# A helical minibinder against a DUF1579 domain-containing protein

The surface covered by this binder consists of loops and neighbouring strands, where phenylalanines and prolines lie among acidic and basic side chains. It belongs to a DUF1579 domain-containing protein from the Terrabacteria group, and the sequence used may represent a single domain.

Target sequence: MTSMPPNPVLEPLKPLVGEWTIRVPTFEEAEAAVTCEWLEDGGFLRIHSASPPPFPTATQLVGRDDSSDVYTVLYYDSRGVSRVYQMTFDNGLWKMWRDAPGFDQRFSGTLSADGRTIQAAWEKSLDNETWEHDFDIIYTKVT

Starting minibinder, 88 residues: MKIKQLEKYIKVLQKALRELRKAEKELSNPNSPEGKKIKKLKKKLRKFMKKAKKDFEKYEDEIVKDGYYLAAAYFILLLMKLDKKIDN

All structures and effects described here come from computational assessment of the interface, and none is measured experimentally. Each mutant is made from the best design so far, called the incumbent, and compared with it. Edits always refer to the binder.

## Helices 1 and 3

The Q14A mutant removes an amide from helix 1. The starting design cannot be placed reliably on the target, so Gln14 has no assigned partners. Predicted affinity is essentially unchanged, and the edit is dropped. The binder's position remains just as uncertain with alanine.

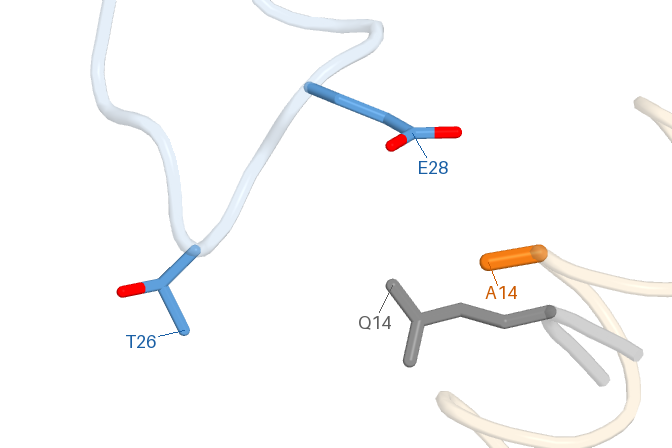
Q14A near target Thr26 and Glu28, with the old side chain in gray, the new one in orange and target residues in blue. Throughout, dashed lines are the polar contacts of just the one model drawn; the description keeps to bonds found in a majority of the models.

In helix 3, L70K puts a positive charge in place of a leucine whose contacts are likewise undefined. The mutant comes out level in the prediction and is set aside. It too lacks a dependable placement, leaving no contacts to interpret.

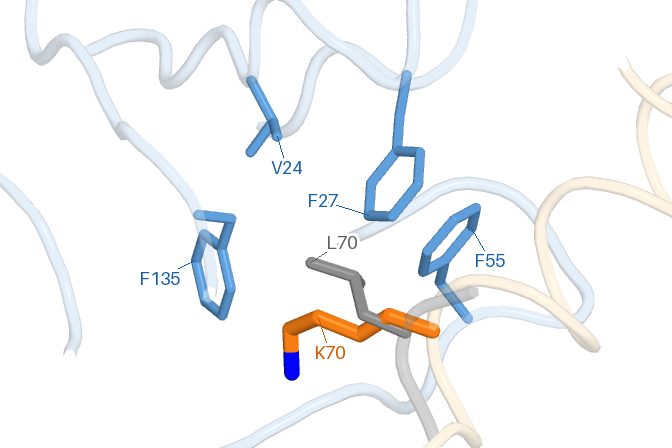
L70K with target Val24, Phe27, Phe55 and Phe135.

Y74V exchanges a helix 3 tyrosine, also without assigned partners, for a small branched residue. The modelled interaction is about as strong as before, so the starting design stays. Val74 does settle against target Phe27, Glu29 and Phe55, but acquiring a defined position brings no evident advantage.

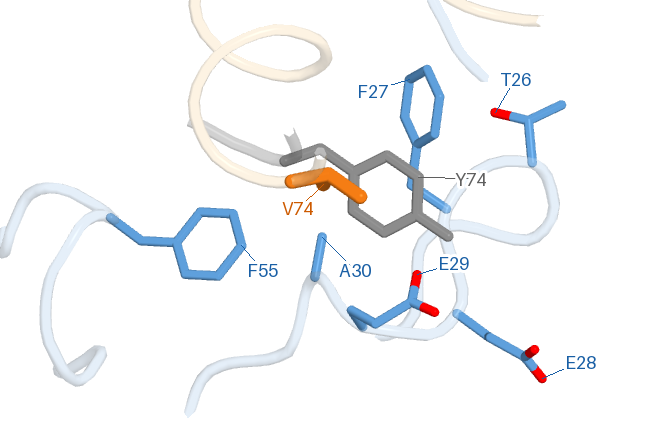
Y74V with target Phe27, Glu28, Glu29, Ala30 and Phe55.

A turn further along, L77F replaces a leucine of undetermined contacts with an aromatic residue. Predicted affinity increases greatly, and this mutant becomes the incumbent. Phe77 lies against target Glu29, Ala30, Pro52 and Phe55. Its broad, flat ring probably spans these loops better than leucine can, helping to seat the whole helix.

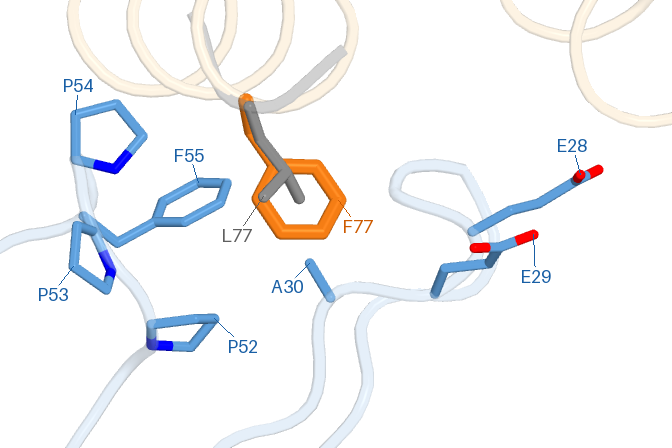
L77F with target Glu29, Ala30, Pro52, Pro54 and Phe55.

## Facing the acidic and proline-rich loops

R18K alters a helix 1 arginine that forms a salt bridge with target Glu28 in the incumbent. Predicted affinity holds steady, and arginine is retained. Lysine makes the same bridge, suggesting that either cation serves. Binder Gln14 loses its hydrogen bond to the backbone of target Thr26 at no apparent cost.

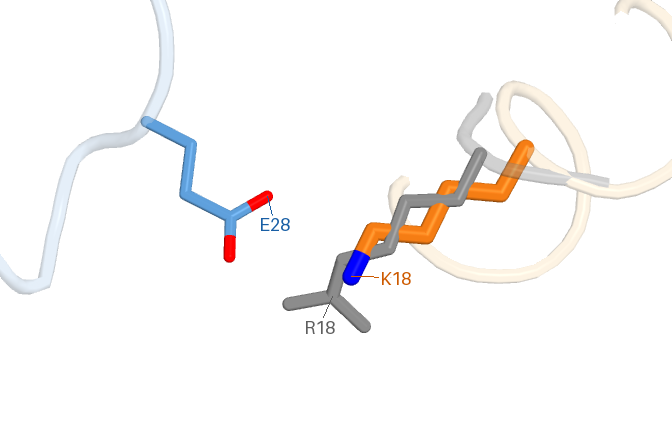
R18K beside target Glu28.

Y74I substitutes isoleucine for a tyrosine that now rests on target Phe27, Glu28, Ala30 and Phe55 and hydrogen-bonds to the Glu28 backbone. The modelled interface deteriorates sharply, and the edit is discarded. The binder no longer has a reliable position, plausibly because it needs the ring's packing, the hydrogen bond or both. Valine may have seemed harmless earlier because the starting design had no settled interface to lose.

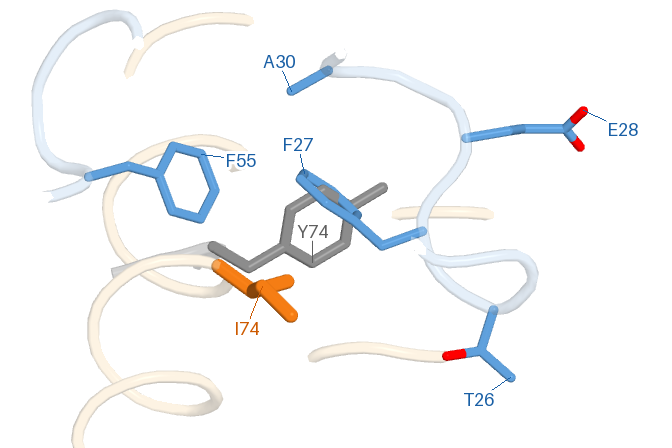
Y74I with target Phe27, Glu28, Ala30 and Phe55.

F77W enlarges the ring that touches target Glu29, Ala30, Pro52 and Phe55. The prediction puts this mutant on a par with the incumbent, which stays. Trp77 meets Pro54 instead of Pro52 and keeps the other partners. Binder Gln14 gains contact with target Glu28, while binder Leu70 leaves target Phe55. The site seems to accept either aromatic residue.

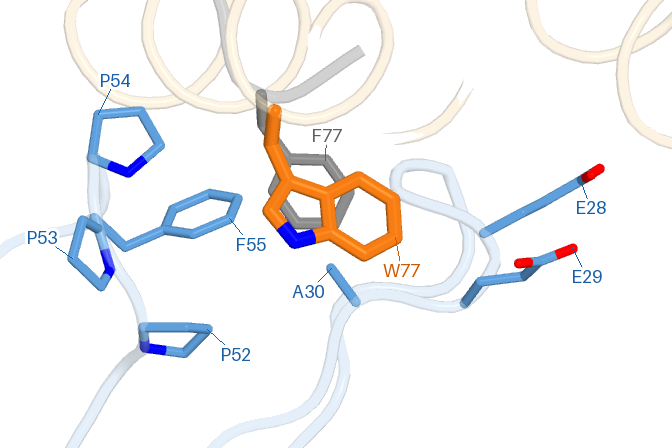
F77W with target Glu29, Ala30, Pro52, Pro54 and Phe55.

With Y74R, a flexible cation replaces the tyrosine lying against target Phe27 and Phe55 and bonded to the Glu28 backbone. Predicted affinity is much lower, so tyrosine remains. No dependable arrangement of the complex emerges. Despite the nearby glutamates, positive charge apparently cannot stand in for the phenol ring.

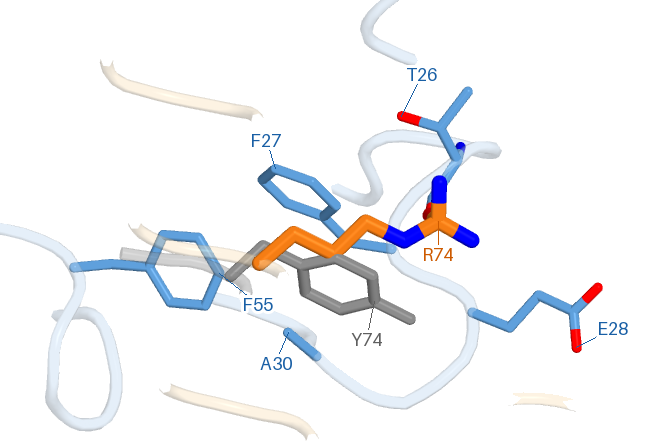
Y74R with target Thr26, Phe27, Glu28, Ala30 and Phe55.

F77N places a small polar amide where phenylalanine reaches from target Glu29 and Ala30 to Pro52 and Phe55. The modelled interaction gets weaker, and the edit is not kept. Asn77 touches only target Pro54, which binder Ile76 no longer contacts. Binder Gln14 and Ala71 pick up target Glu28 and Phe27, respectively, but this probably fails to make up for the missing aromatic surface.

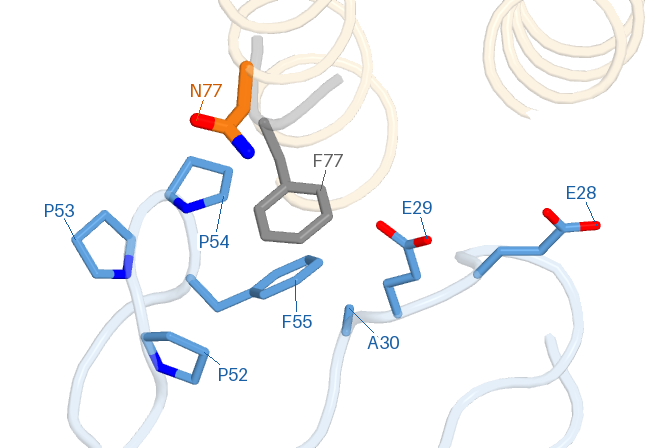
F77N with target Glu29, Ala30, Pro52, Pro54 and Phe55.

A73V adds bulk to a helix 3 alanine that sits on target Phe55. There is no appreciable change in predicted affinity, and alanine stays. Val73 retains Phe55 and also reaches target Pro54, as do binder Phe77 and Met80. There appears to be room for valine, but little reward for the extra packing.

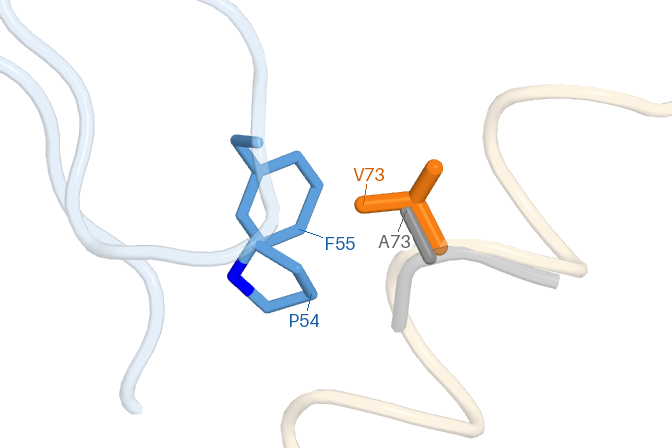
A73V with target Pro54 and Phe55.

## The start of helix 3 and the helix 1 flank

G67W introduces a large side chain at a glycine whose backbone hydrogen-bonds to target Lys124. The modelled interface is neither better nor worse, leaving the incumbent in place. Trp67 lies on target Phe27 and Phe135, and binder Asp66 gains salt bridges to target Arg79 and Arg83 and contact with Phe103. These gains may be offset as binder Leu70 parts from target Phe55 and binder Phe77 from target Pro52.

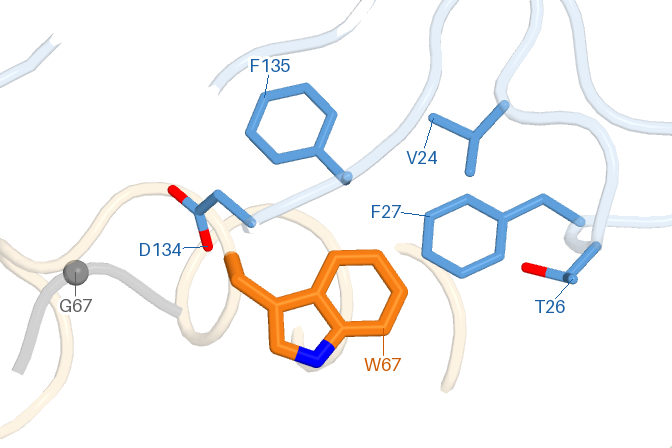
G67W with target Phe27, Asp134 and Phe135, the old binder superimposed on the new pose.

Next door, Y68M changes a tyrosine that leans on target Lys124. Predicted affinity stays about the same, and the edit is not adopted. Methionine finds no lasting partner, which suggests that the tyrosine's contact contributes little.

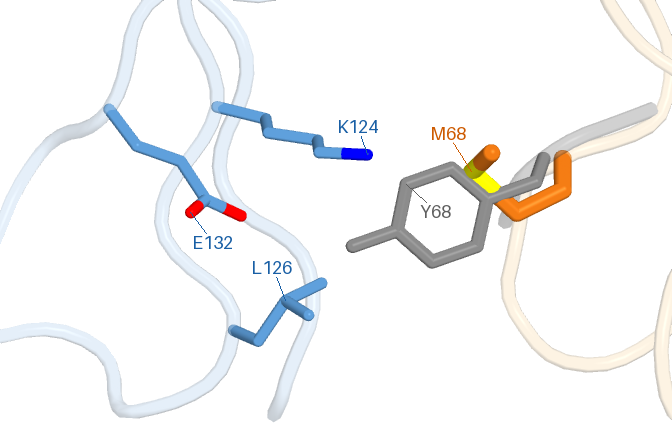
Y68M with target Lys124, Leu126 and Glu132.

G67A adds just a methyl group to the glycine bonded to target Lys124. This mutant comes out behind in the prediction and is dropped. The binder shifts, and the Ala67 backbone bonds to target Asp134. Binder Asp66 gains a salt bridge to target Arg83, but binder Gln14, Arg18 and Arg21 lose their links to target Thr26, Glu28 and Glu29. Since tryptophan is tolerated here, this particular shift is a likelier cause than simple lack of space.

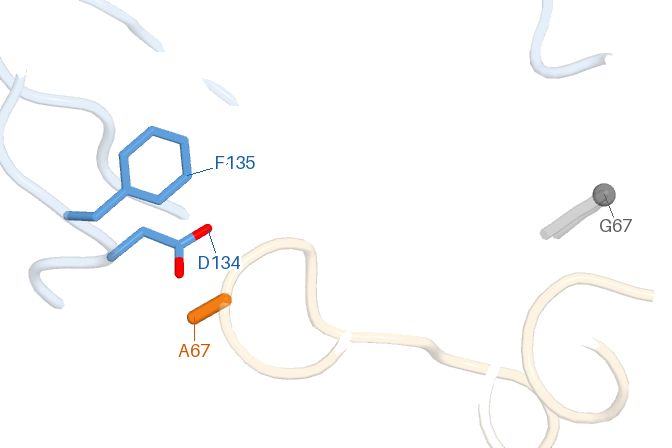
G67A with target Asp134 and Phe135, the old binder superimposed on the new pose.

On helix 1, L17Y replaces a leucine that only grazes target Glu29. The modelled interaction is of similar strength, so leucine is kept. Tyr17 makes fuller contact with Glu29, and binder Arg18 settles against target Glu28. Added packing on these charged side chains seems to be worth little.

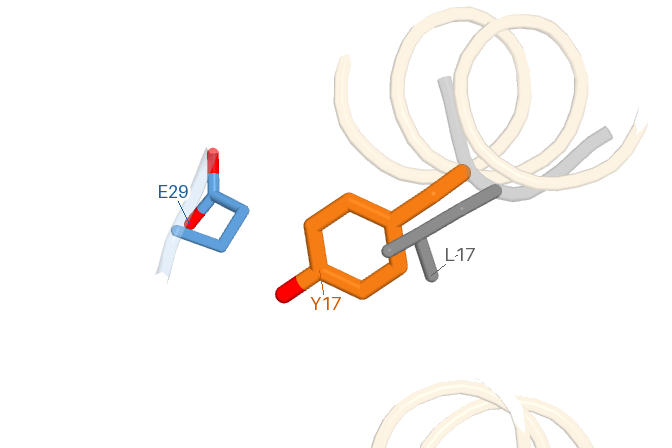
L17Y beside target Glu29.

K65S shortens a lysine in the loop before helix 3 that has no persistent contact with the target. The modelled interface improves, and the mutant, which also carries L77F, becomes the incumbent. Ser65 nestles against target Lys124 and hydrogen-bonds to it and to Asp134. Binder Asp66 gains salt bridges with target Arg79 and Arg83 and a hydrogen bond to Gln105, although binder Phe77 loses target Pro52. A small, neutral hydroxyl side chain probably approaches this largely basic patch more easily than lysine does.

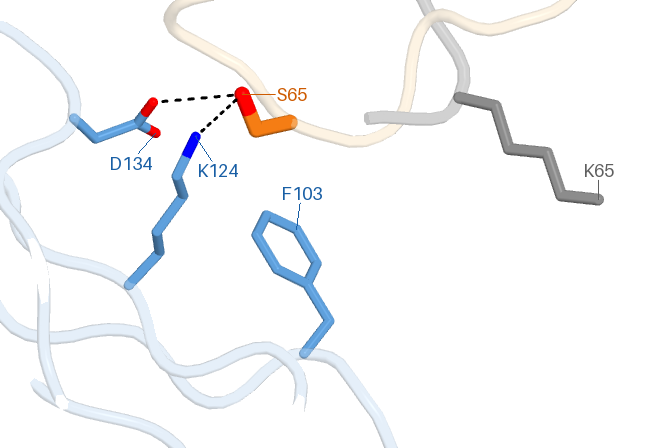
K65S with target Phe103, Lys124 and Asp134, the old binder superimposed on the new pose.

Y68D puts a carboxylate in place of a tyrosine that now merely brushes target Asp134. Predicted affinity is higher, and the edit is carried forward with L77F and K65S. Asp68 sits near the like charge of Asp134, and binder Asp66 gains packing against target Phe135. The aspartate's own contacts do not explain the result. A negative charge may suit the beginning of the helix or the wider basic patch, an advantage methionine would lack.

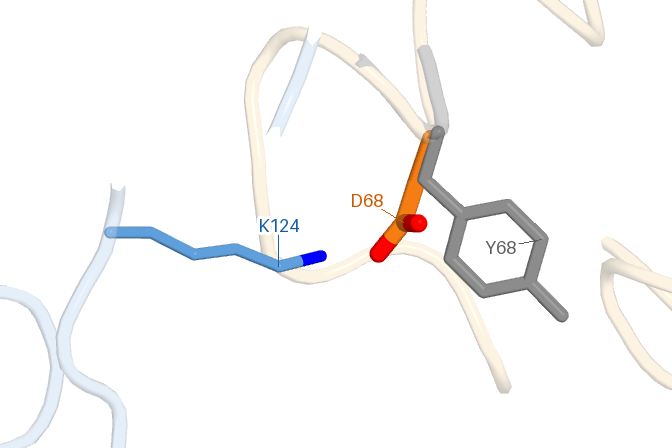
Y68D near target Lys124.

R21E reverses the charge of a helix 1 arginine that forms a salt bridge with target Glu29. The prediction shows no clear difference, and the incumbent stands. Glu21 stays close to Glu29 despite their matching charges, perhaps because solvent screens the pair.

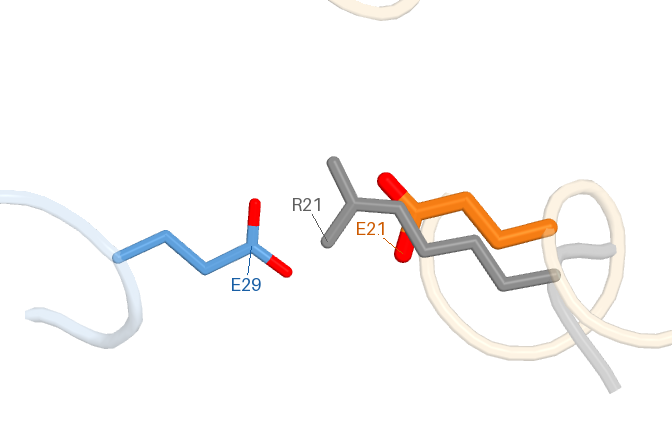
R21E beside target Glu29.

## The interface as a whole

The best design overall combines K65S, Y68D and L77F. It has a confidently modelled interface, and its predicted affinity is far higher than that of the starting design.

Final sequence: MKIKQLEKYIKVLQKALRELRKAEKELSNPNSPEGKKIKKLKKKLRKFMKKAKKDFEKYEDEIVSDGDYLAAAYFIFLLMKLDKKIDN

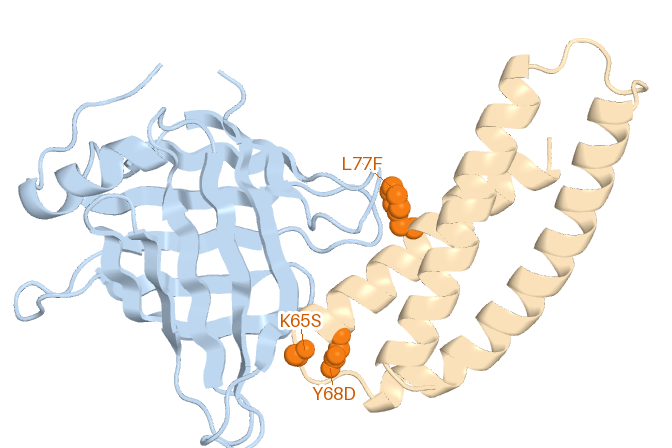
The whole final complex, with the target in pale blue, the binder in pale orange and the side chains changed by K65S, Y68D and L77F as orange spheres.

The predictions favor a helix that lays aromatic rings across the target loops bearing Phe27 and Phe55. Binder position 74 does best with tyrosine, which offers both packing and a hydrogen bond to the target backbone, and position 77 with phenylalanine or tryptophan. Binder Tyr69, Leu70, Ala73 and Ile76 extend this packed surface. Around the start of that helix, the preference is for short polar side chains: serine at 65 against target Lys124 and Asp134, and aspartate at 68. Binder Asp66, never itself varied, pairs with target Arg79 and Arg83.

Binder Arg18, Arg21 and Lys81 complement target Glu28 and Glu29, although lysine serves equally at 18 and the positive charge at 21 appears dispensable. Extra bulk at 17, 67 or 73 adds contacts without raising predicted affinity. The predictions argue against isoleucine or arginine at 74, leucine or asparagine at 77, lysine at 65 and alanine at 67.